The starting design is a 65-residue minibinder, a helix and four strands, set against ecotin-like protein 4 from Trypanosoma brucei brucei.

Target: MFGSRKASRRRSYRSRSTMGSRVDIDFCKFEEPPSPREGERRCLFVLDPLEHYVESKDRMVELLPGRVETVDGVNTYYINGCTTEEKFPGLDYTCYRVDLRDTYRSRCAVPPEATPEEKFISHRHRKLIPYNSRKPVVVYLPEDAQLHYRIWTGGQEVVAKKAEE

Starting binder: MEEAVELLREVLEDGAEPRRALRDPDTGSTMYELEYRFRGRLYHIILRIDPSGRVIEAFIFRLSR

Backbone model:
Amino acid sequence: MFGSRKASRRRSYRSRSTMGSRVDIDFCKFEEPPSPREGERRCLFVLDPLEHYVESKDRMVELLPGRVETVDGVNTYYINGCTTEEKFPGLDYTCYRVDLRDTYRSRCAVPPEATPEEKFISHRHRKLIPYNSRKPVVVYLPEDAQLHYRIWTGGQEVVAKKAEE
Amino acid sequence: MEEAVELLREVLEDGAEPRRALRDPDTGSTMYELEYRFRGRLYHIILRIDPSGRVIEAFIFRLSR
């Protein structure tokens, strides 16, 4: 299938002489994280680039691994687990590994008229990571899980008042 | 590692169409994201190219299919 794309490269690619002039091993940091283990999968995403000071001072990323569960609307549901950092030899960025345990439910009685619904339940571990658009975010998680994430923005900086003494 | 260089050269010569191109507002470098098949295997590739046109980083992830 990609043989047809080779025929089209002459215009779009060759017209950029500076781009195609070289590939340098010293500039090409080829870093491949390990393949996922059995029963595990690897997710990745890349964040939109923002100005450096905005990324470093005003943003964080929350990782929200979890599962879709059928819930009753009466009980509280939660998943214990954690997301830990892993550094692999030869990589200059941090990867993440997710451990999810069984979903727990509180013990409220459920009336017969309750209508079940599906909801995404993320693990209880509050995992915030830096916003860094220059590296991929790589996460290993159980094959039956989903990875959600959201961007946090900082609030206004406020000076704390001194205690009187 | 030598296969990584051959893969990147082929991607650049083919002029593969990226799925996304994202410009860094501070440096002017552009990140290109694409999938590319090479020697029967599918790869997810992320390239960062500086304003002078040099590839300064490449992240290559083999996909299971």

Every structure and binding effect here is computed, not measured.

The binder's helix lays A4 on target F30 and V5 on target I25. On its fourth strand, F59 meets target Y93, K135 and P136, F61 fits against target P33, L44, P136 and V138, and E57 forms a salt bridge with target K135. The first strand adds salt bridges from binder R20 to target D48 and from binder D24 to target R134.

## Design 1: M31L+L34F

Per the model, M31L+L34F probably leaves recognition of the target intact. On the second strand, leucine keeps methionine's contact with target V46, a like-for-like hydrophobic exchange. Binder F34 newly reaches target Y13, without net benefit. The starting design remains the incumbent.

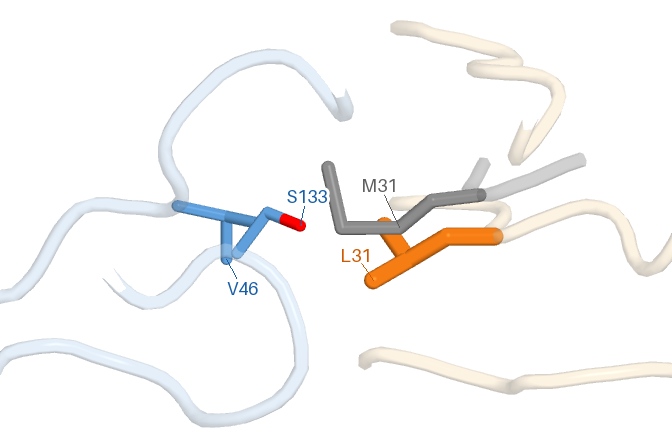
M31L beside target V46 and S133, with the old side chain gray, the new one orange and target residues blue. Dashes in these pictures mark polar contacts in a single prediction; only those that persist from model to model count as bonds in the text.

## Design 2: L12W+R48T+R54W

When L12W+R48T+R54W is modeled, the complex is destabilized. Previously, binder L12 touched target Y13, binder R48 hydrogen-bonded to the target R134 backbone, and binder R54 lay against target F27. The variant cannot be placed reliably, so no new contacts explain the loss. The changes are dropped.

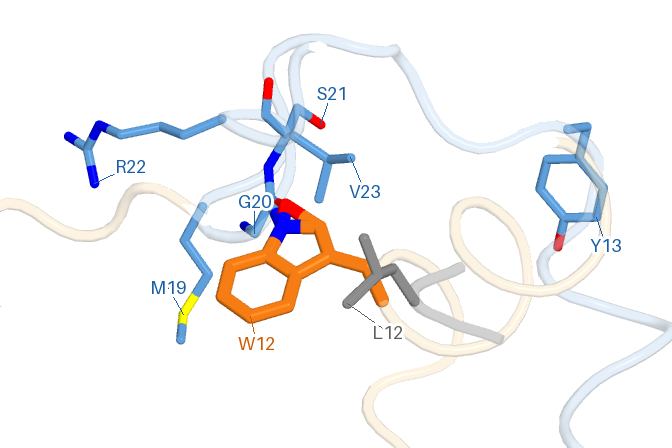
L12W with target Y13, M19 and V23.

## Design 3: M1I+E13W

Should the binder carry M1I+E13W, its predicted affinity holds steady. Isoleucine preserves the N-terminal contact with target F30, and tryptophan brings an unengaged helix position against target Y13 and R16. The pose shifts, but the added packing brings no clear advantage, and the incumbent stays.

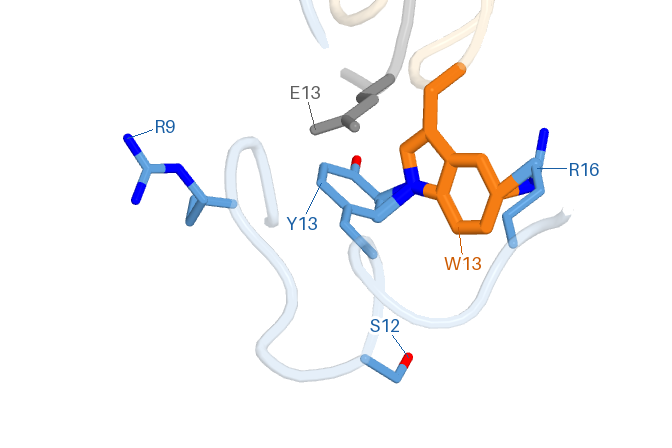
E13W with target R9, S12, Y13 and R16.

## Design 4: G53L+F61V

G53L+F61V may render the binder less potent than the incumbent, the model suggests. In a shifted pose, binder loop residue L53 gains a backbone hydrogen bond to target D24. Binder V61 touches target R42 and L44 but lacks the ring's reach to P33, P136 and V138, plausibly underfilling this hydrophobic patch. Neither change is kept.

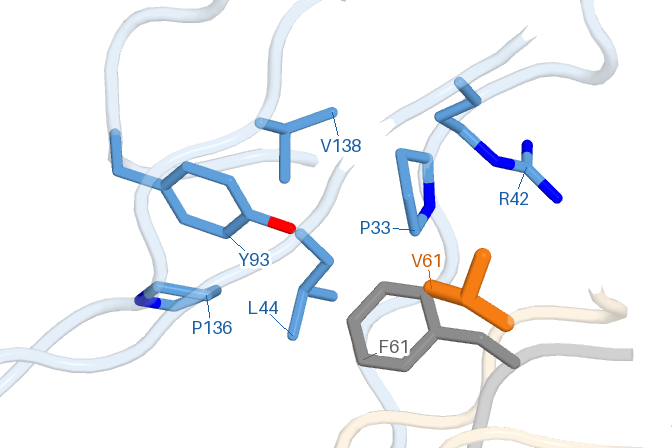
F61V with target P33, R42, L44, P136 and V138.

## Design 5: R54D+E57D

Per the model, R54D+E57D probably impairs recognition. Binder loop position 54 moves from target F27 to S12, Y13 and R14, while the shorter acid at binder position 57 pairs with target K29 instead of K135. The pose shifts and binder R48 loses target R134, so the new pairing may come at the expense of the wider fit. The incumbent stands.

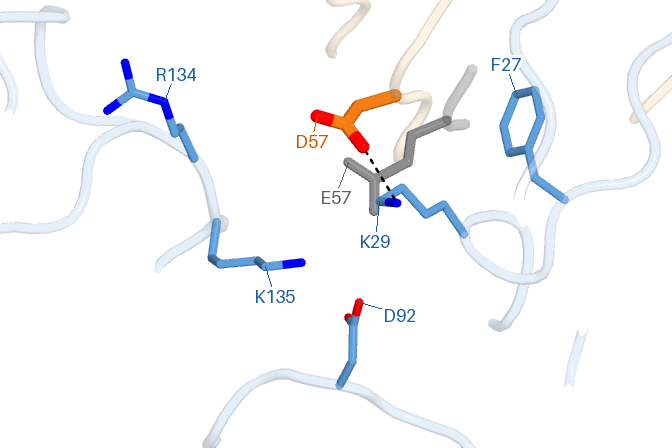
E57D with target K29, D92, R134 and K135.

## Design 6: L42V+I56D

When L42V+I56D is modeled, the complex is greatly stabilized. On the fourth strand, binder I56 only grazed target F27, C28 and K29, whereas D56 makes a backbone-to-backbone hydrogen bond with target K29. That bond does not use the carboxylate, which suggests better strand seating. Binder position 42 has no steady contact before or after, though an indirect contribution is possible. This becomes the incumbent.

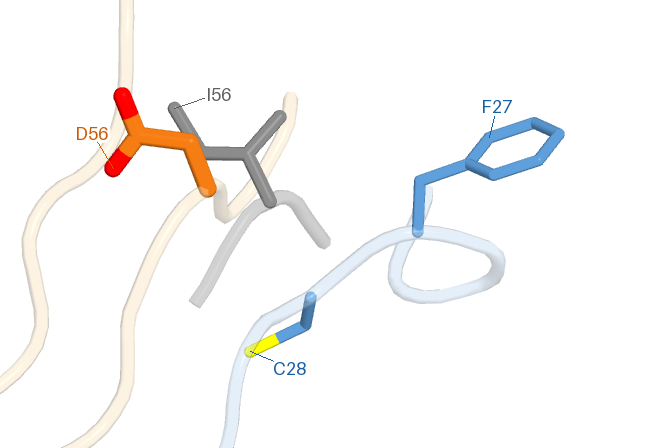
I56D with target F27 and C28.

## Design 7: E10F+F61I

Should the binder carry E10F+F61I, its affinity is expected to fall sharply. Binder F10 gives the helix new contacts with target Y13 and R14, and the pose shifts. Binder I61 retains target P33 and L44 but loses R42, P136 and V138. As with valine, a branched aliphatic side chain seems a poor substitute for the ring, although neither is tested alone. Both changes are discarded.

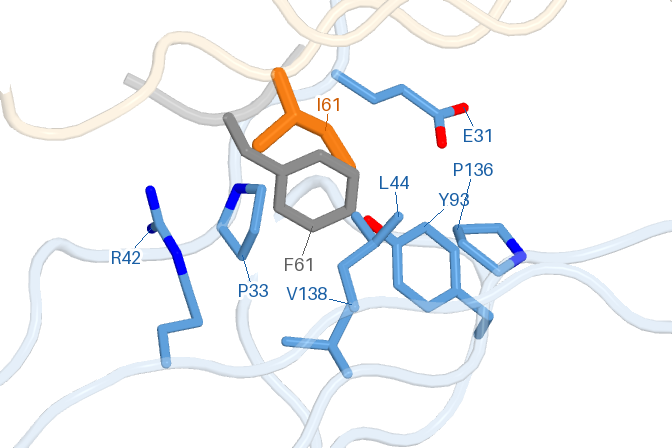
F61I with target P33, R42, L44, P136 and V138.

## Design 8: A4Q+I60L

A4Q+I60L may make the binder more potent than the incumbent, by prediction. On the helix, Q4 still rests on target F30 and adds a hydrogen bond to target E32, which alanine's methyl cannot offer. Binder L60 keeps the backbone bond to target E31 while its packing moves from target F30 to E32. Either could account for the gain, and both are carried forward.

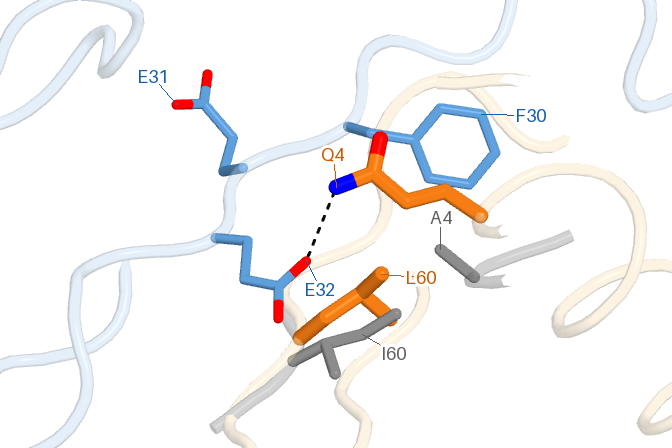
I60L and A4Q with target F30, E31 and E32.

## Design 9: D14R+L22K

According to the model, D14R+L22K probably leaves recognition unchanged. Binder helix position 14 has no steady contact with either charge. On the first strand, lysine lies against target P49 as leucine did, presumably through its hydrocarbon stem. The incumbent is retained.

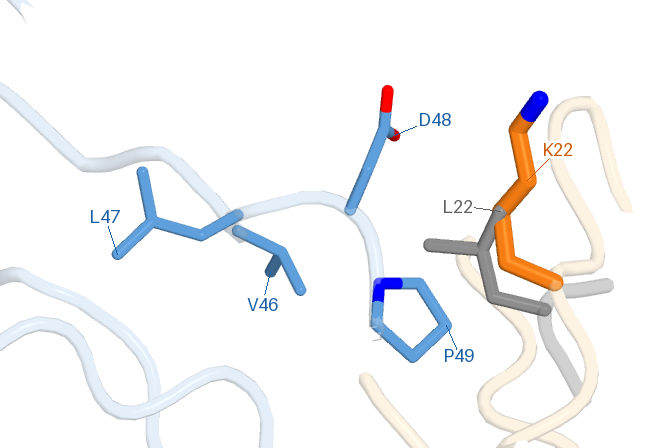
L22K with target V46, L47, D48 and P49.

## Design 10: V5R+D14R+E57Q

When V5R+D14R+E57Q is modeled, the complex is strongly destabilized. Binder R5 keeps valine's contact with target F30, adds I25, and bonds to the target backbone at D26 and C28. Binder R14 stays unengaged. Neutral Q57 gives up the salt bridge to target K135, a plausible cost, and the pose shifts. The set is rejected.

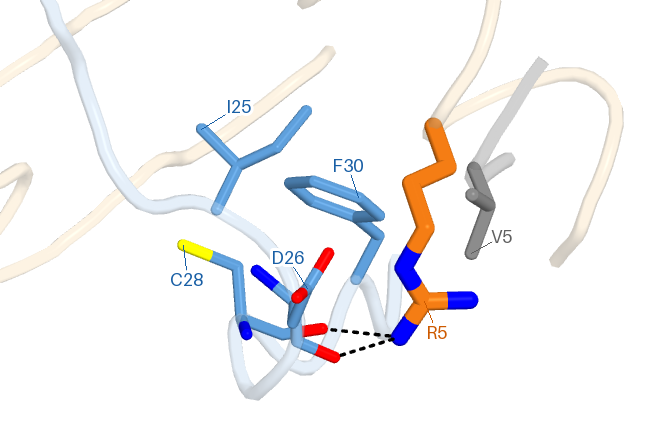
V5R with target I25, D26, C28 and F30.

## Design 11: R9L+E33V

Should the binder carry R9L+E33V, its computed affinity drops steeply. On the helix, L9 keeps target I25 and adds R11 and Y13, while binder V33 touches target V46 as glutamate did. Elsewhere, binder Y32 loses target M19 and binder H44 loses target L44. The contacts at the changed sites do not explain so large a decline. The incumbent stays.

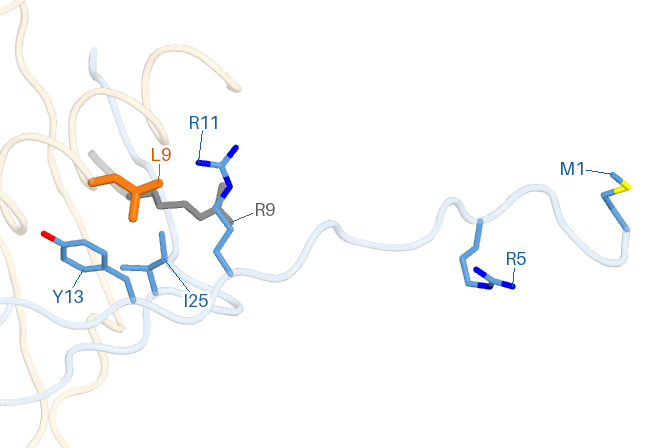
R9L with target R11, Y13 and I25.

## Design 12: P18S+M31G

P18S+M31G may render the binder far less potent than the incumbent in the model. Binder P18, in a loop, had no steady contact, and binder M31 only brushed the target. No dependable pose emerges. Removing a rigid proline and putting glycine in a strand could loosen the fold, but that is conjecture. Neither is adopted.

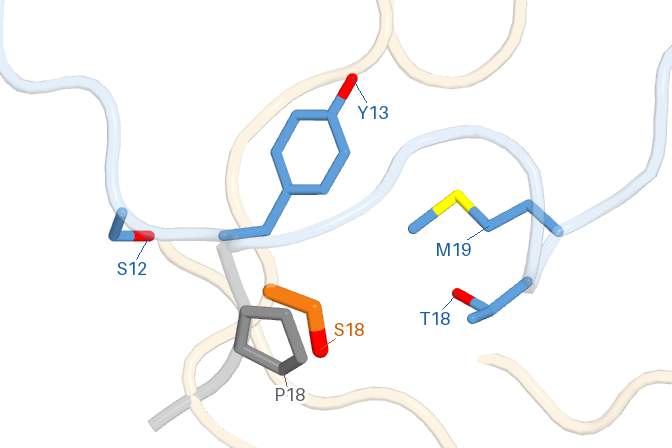
P18S with target S12, Y13, T18 and M19.

## Design 13: E13W+E17W+L60H

Per the model, E13W+E17W+L60H probably impairs recognition severely. Neither binder glutamate had a steady contact, whereas binder L60 engaged target E31 and E32. The new pose is too uncertain to interpret. E13W was tolerated in the starting background, which tentatively points to the loop tryptophan or the strand histidine. The incumbent is unchanged.

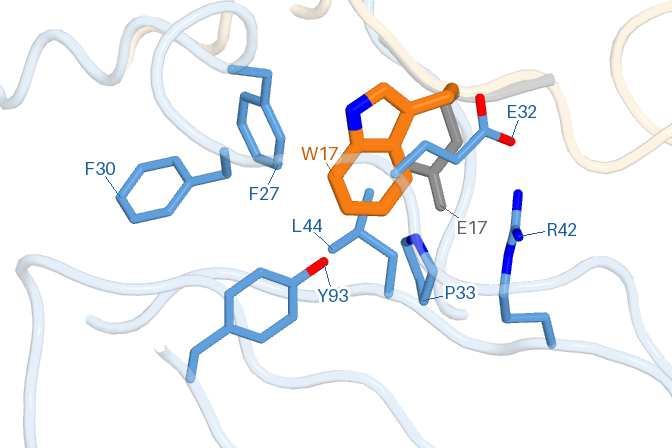
E17W, with the old binder laid onto the new pose, and target F27, F30, E32, P33 and Y93.

## Design 14: V5R+S29V+S52Q

When V5R+S29V+S52Q is modeled, the complex is slightly stabilized. Binder R5 preserves packing on target F30, and its long, polar-tipped side chain suits a new hydrogen bond to the target I25 backbone. Binder V29 and Q52 make no steady contact, so R5 is the likeliest contributor, though not isolated. Its tolerance here also sharpens suspicion of E57Q in design 10. All three changes enter the incumbent.

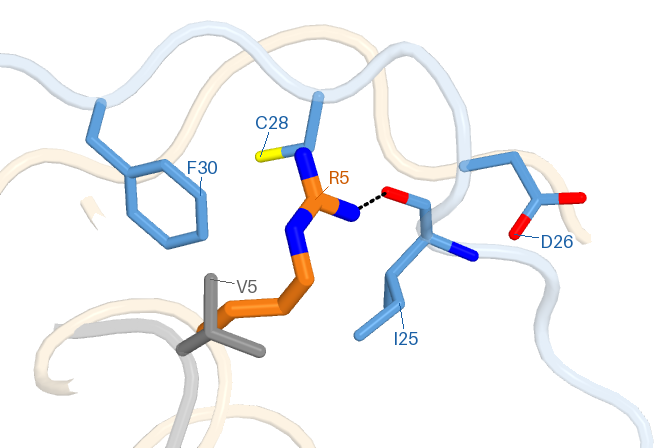
V5R beside target I25, D26, C28 and F30.

## Design 15: Q4A+D14S

Should the binder carry Q4A+D14S, its affinity is predicted to fall. Binder A4 still touches target F30 but cannot hydrogen-bond to E32, and binder S14 loses the contact that D14 makes with target K6 in the incumbent. This fits a useful role for glutamine, as in design 8, without separating the two losses. Both changes are dropped.

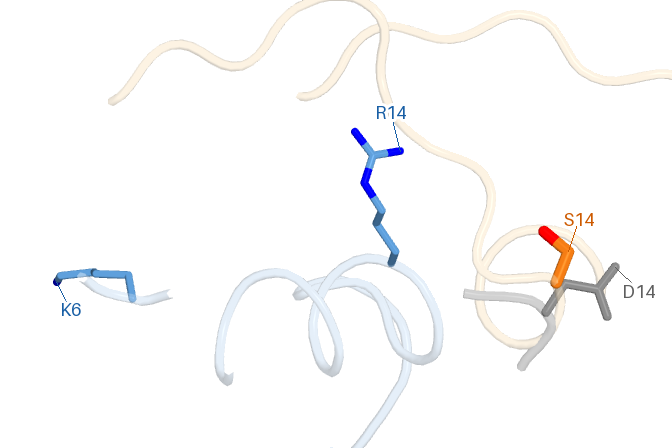
D14S with target K6 and R14.

## Design 16: M31R+D56L

M31R+D56L may leave the binder much less potent than the incumbent, as computed. Where methionine made only glancing contact, binder R31 forms a salt bridge with target D48 and bonds to the target backbone at L47 and S133. However, binder R20 loses its bond to target V46 and binder P25 leaves target P49, suggesting that arginine displaces existing contacts. Binder L56 keeps the backbone bond to target K29, so any cost of losing aspartate is not apparent from its contacts. Neither change is kept.

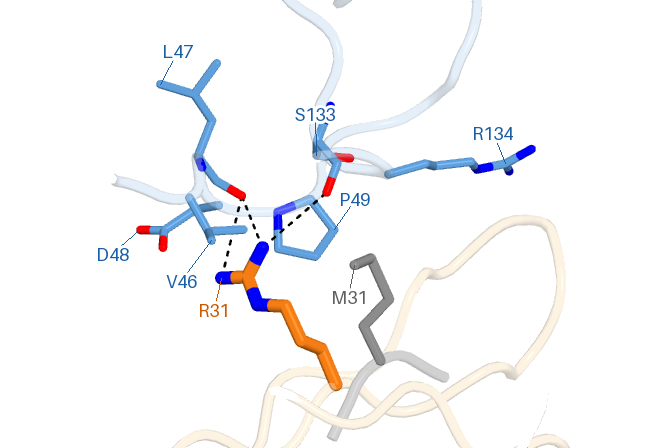
M31R with target V46, L47, D48 and S133.

## What the target wants

The best design overall is design 14, which carries A4Q+V5R+S29V+L42V+S52Q+I56D+I60L. It is predicted to bind far better than the start, with a confidently modeled interface.

Final binder: MEEQRELLREVLEDGAEPRRALRDPDTGVTMYELEYRFRGRVYHIILRIDPQGRVDEAFLFRLSR

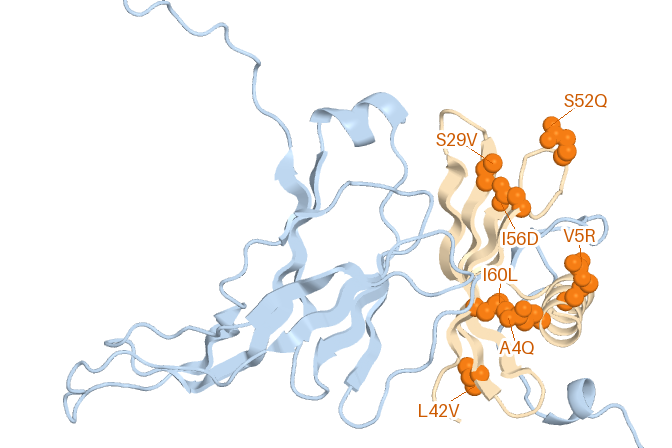
The whole final complex, with the target pale blue, the binder pale orange and side chains that differ from the start as orange spheres.

The predictions favor a binder that pairs its backbone with the target's. Binder G53 and V55 bond to target D24, and binder D56, A58 and L60 continue the ladder along target K29 and E31. Aspartate at binder position 56, introduced with V42, accompanies the largest gain. On the same strand, the favored side chains are aromatic F59 against target Y93 and P136, aromatic F61 spanning target P33, L44, P136 and V138, and glutamate at 57, with the length and charge to pair with target K135.

On the helix, the predictions favor side chains that both pack and hydrogen-bond: binder Q4 and R5 cover target F30 while bonding to target E32 and the I25 backbone, respectively. Binder L8 and L12 supply hydrophobic contact with target I25, F30, M19 and V23. On the first strand, binder R20 and D24 retain their charge pairing with target D48 and R134.

The predictions disfavor designs with smaller aliphatic residues at binder position 61, a shortened or neutralized side chain at 57, or glycine or arginine at 31, where leucine is tolerated. Each of these comes with other changes, so the attributions remain inferences. Extra hydrophobic contact with target Y13 never accompanies a predicted improvement, and appears less valuable than preserving the strand pairing and the packing around it.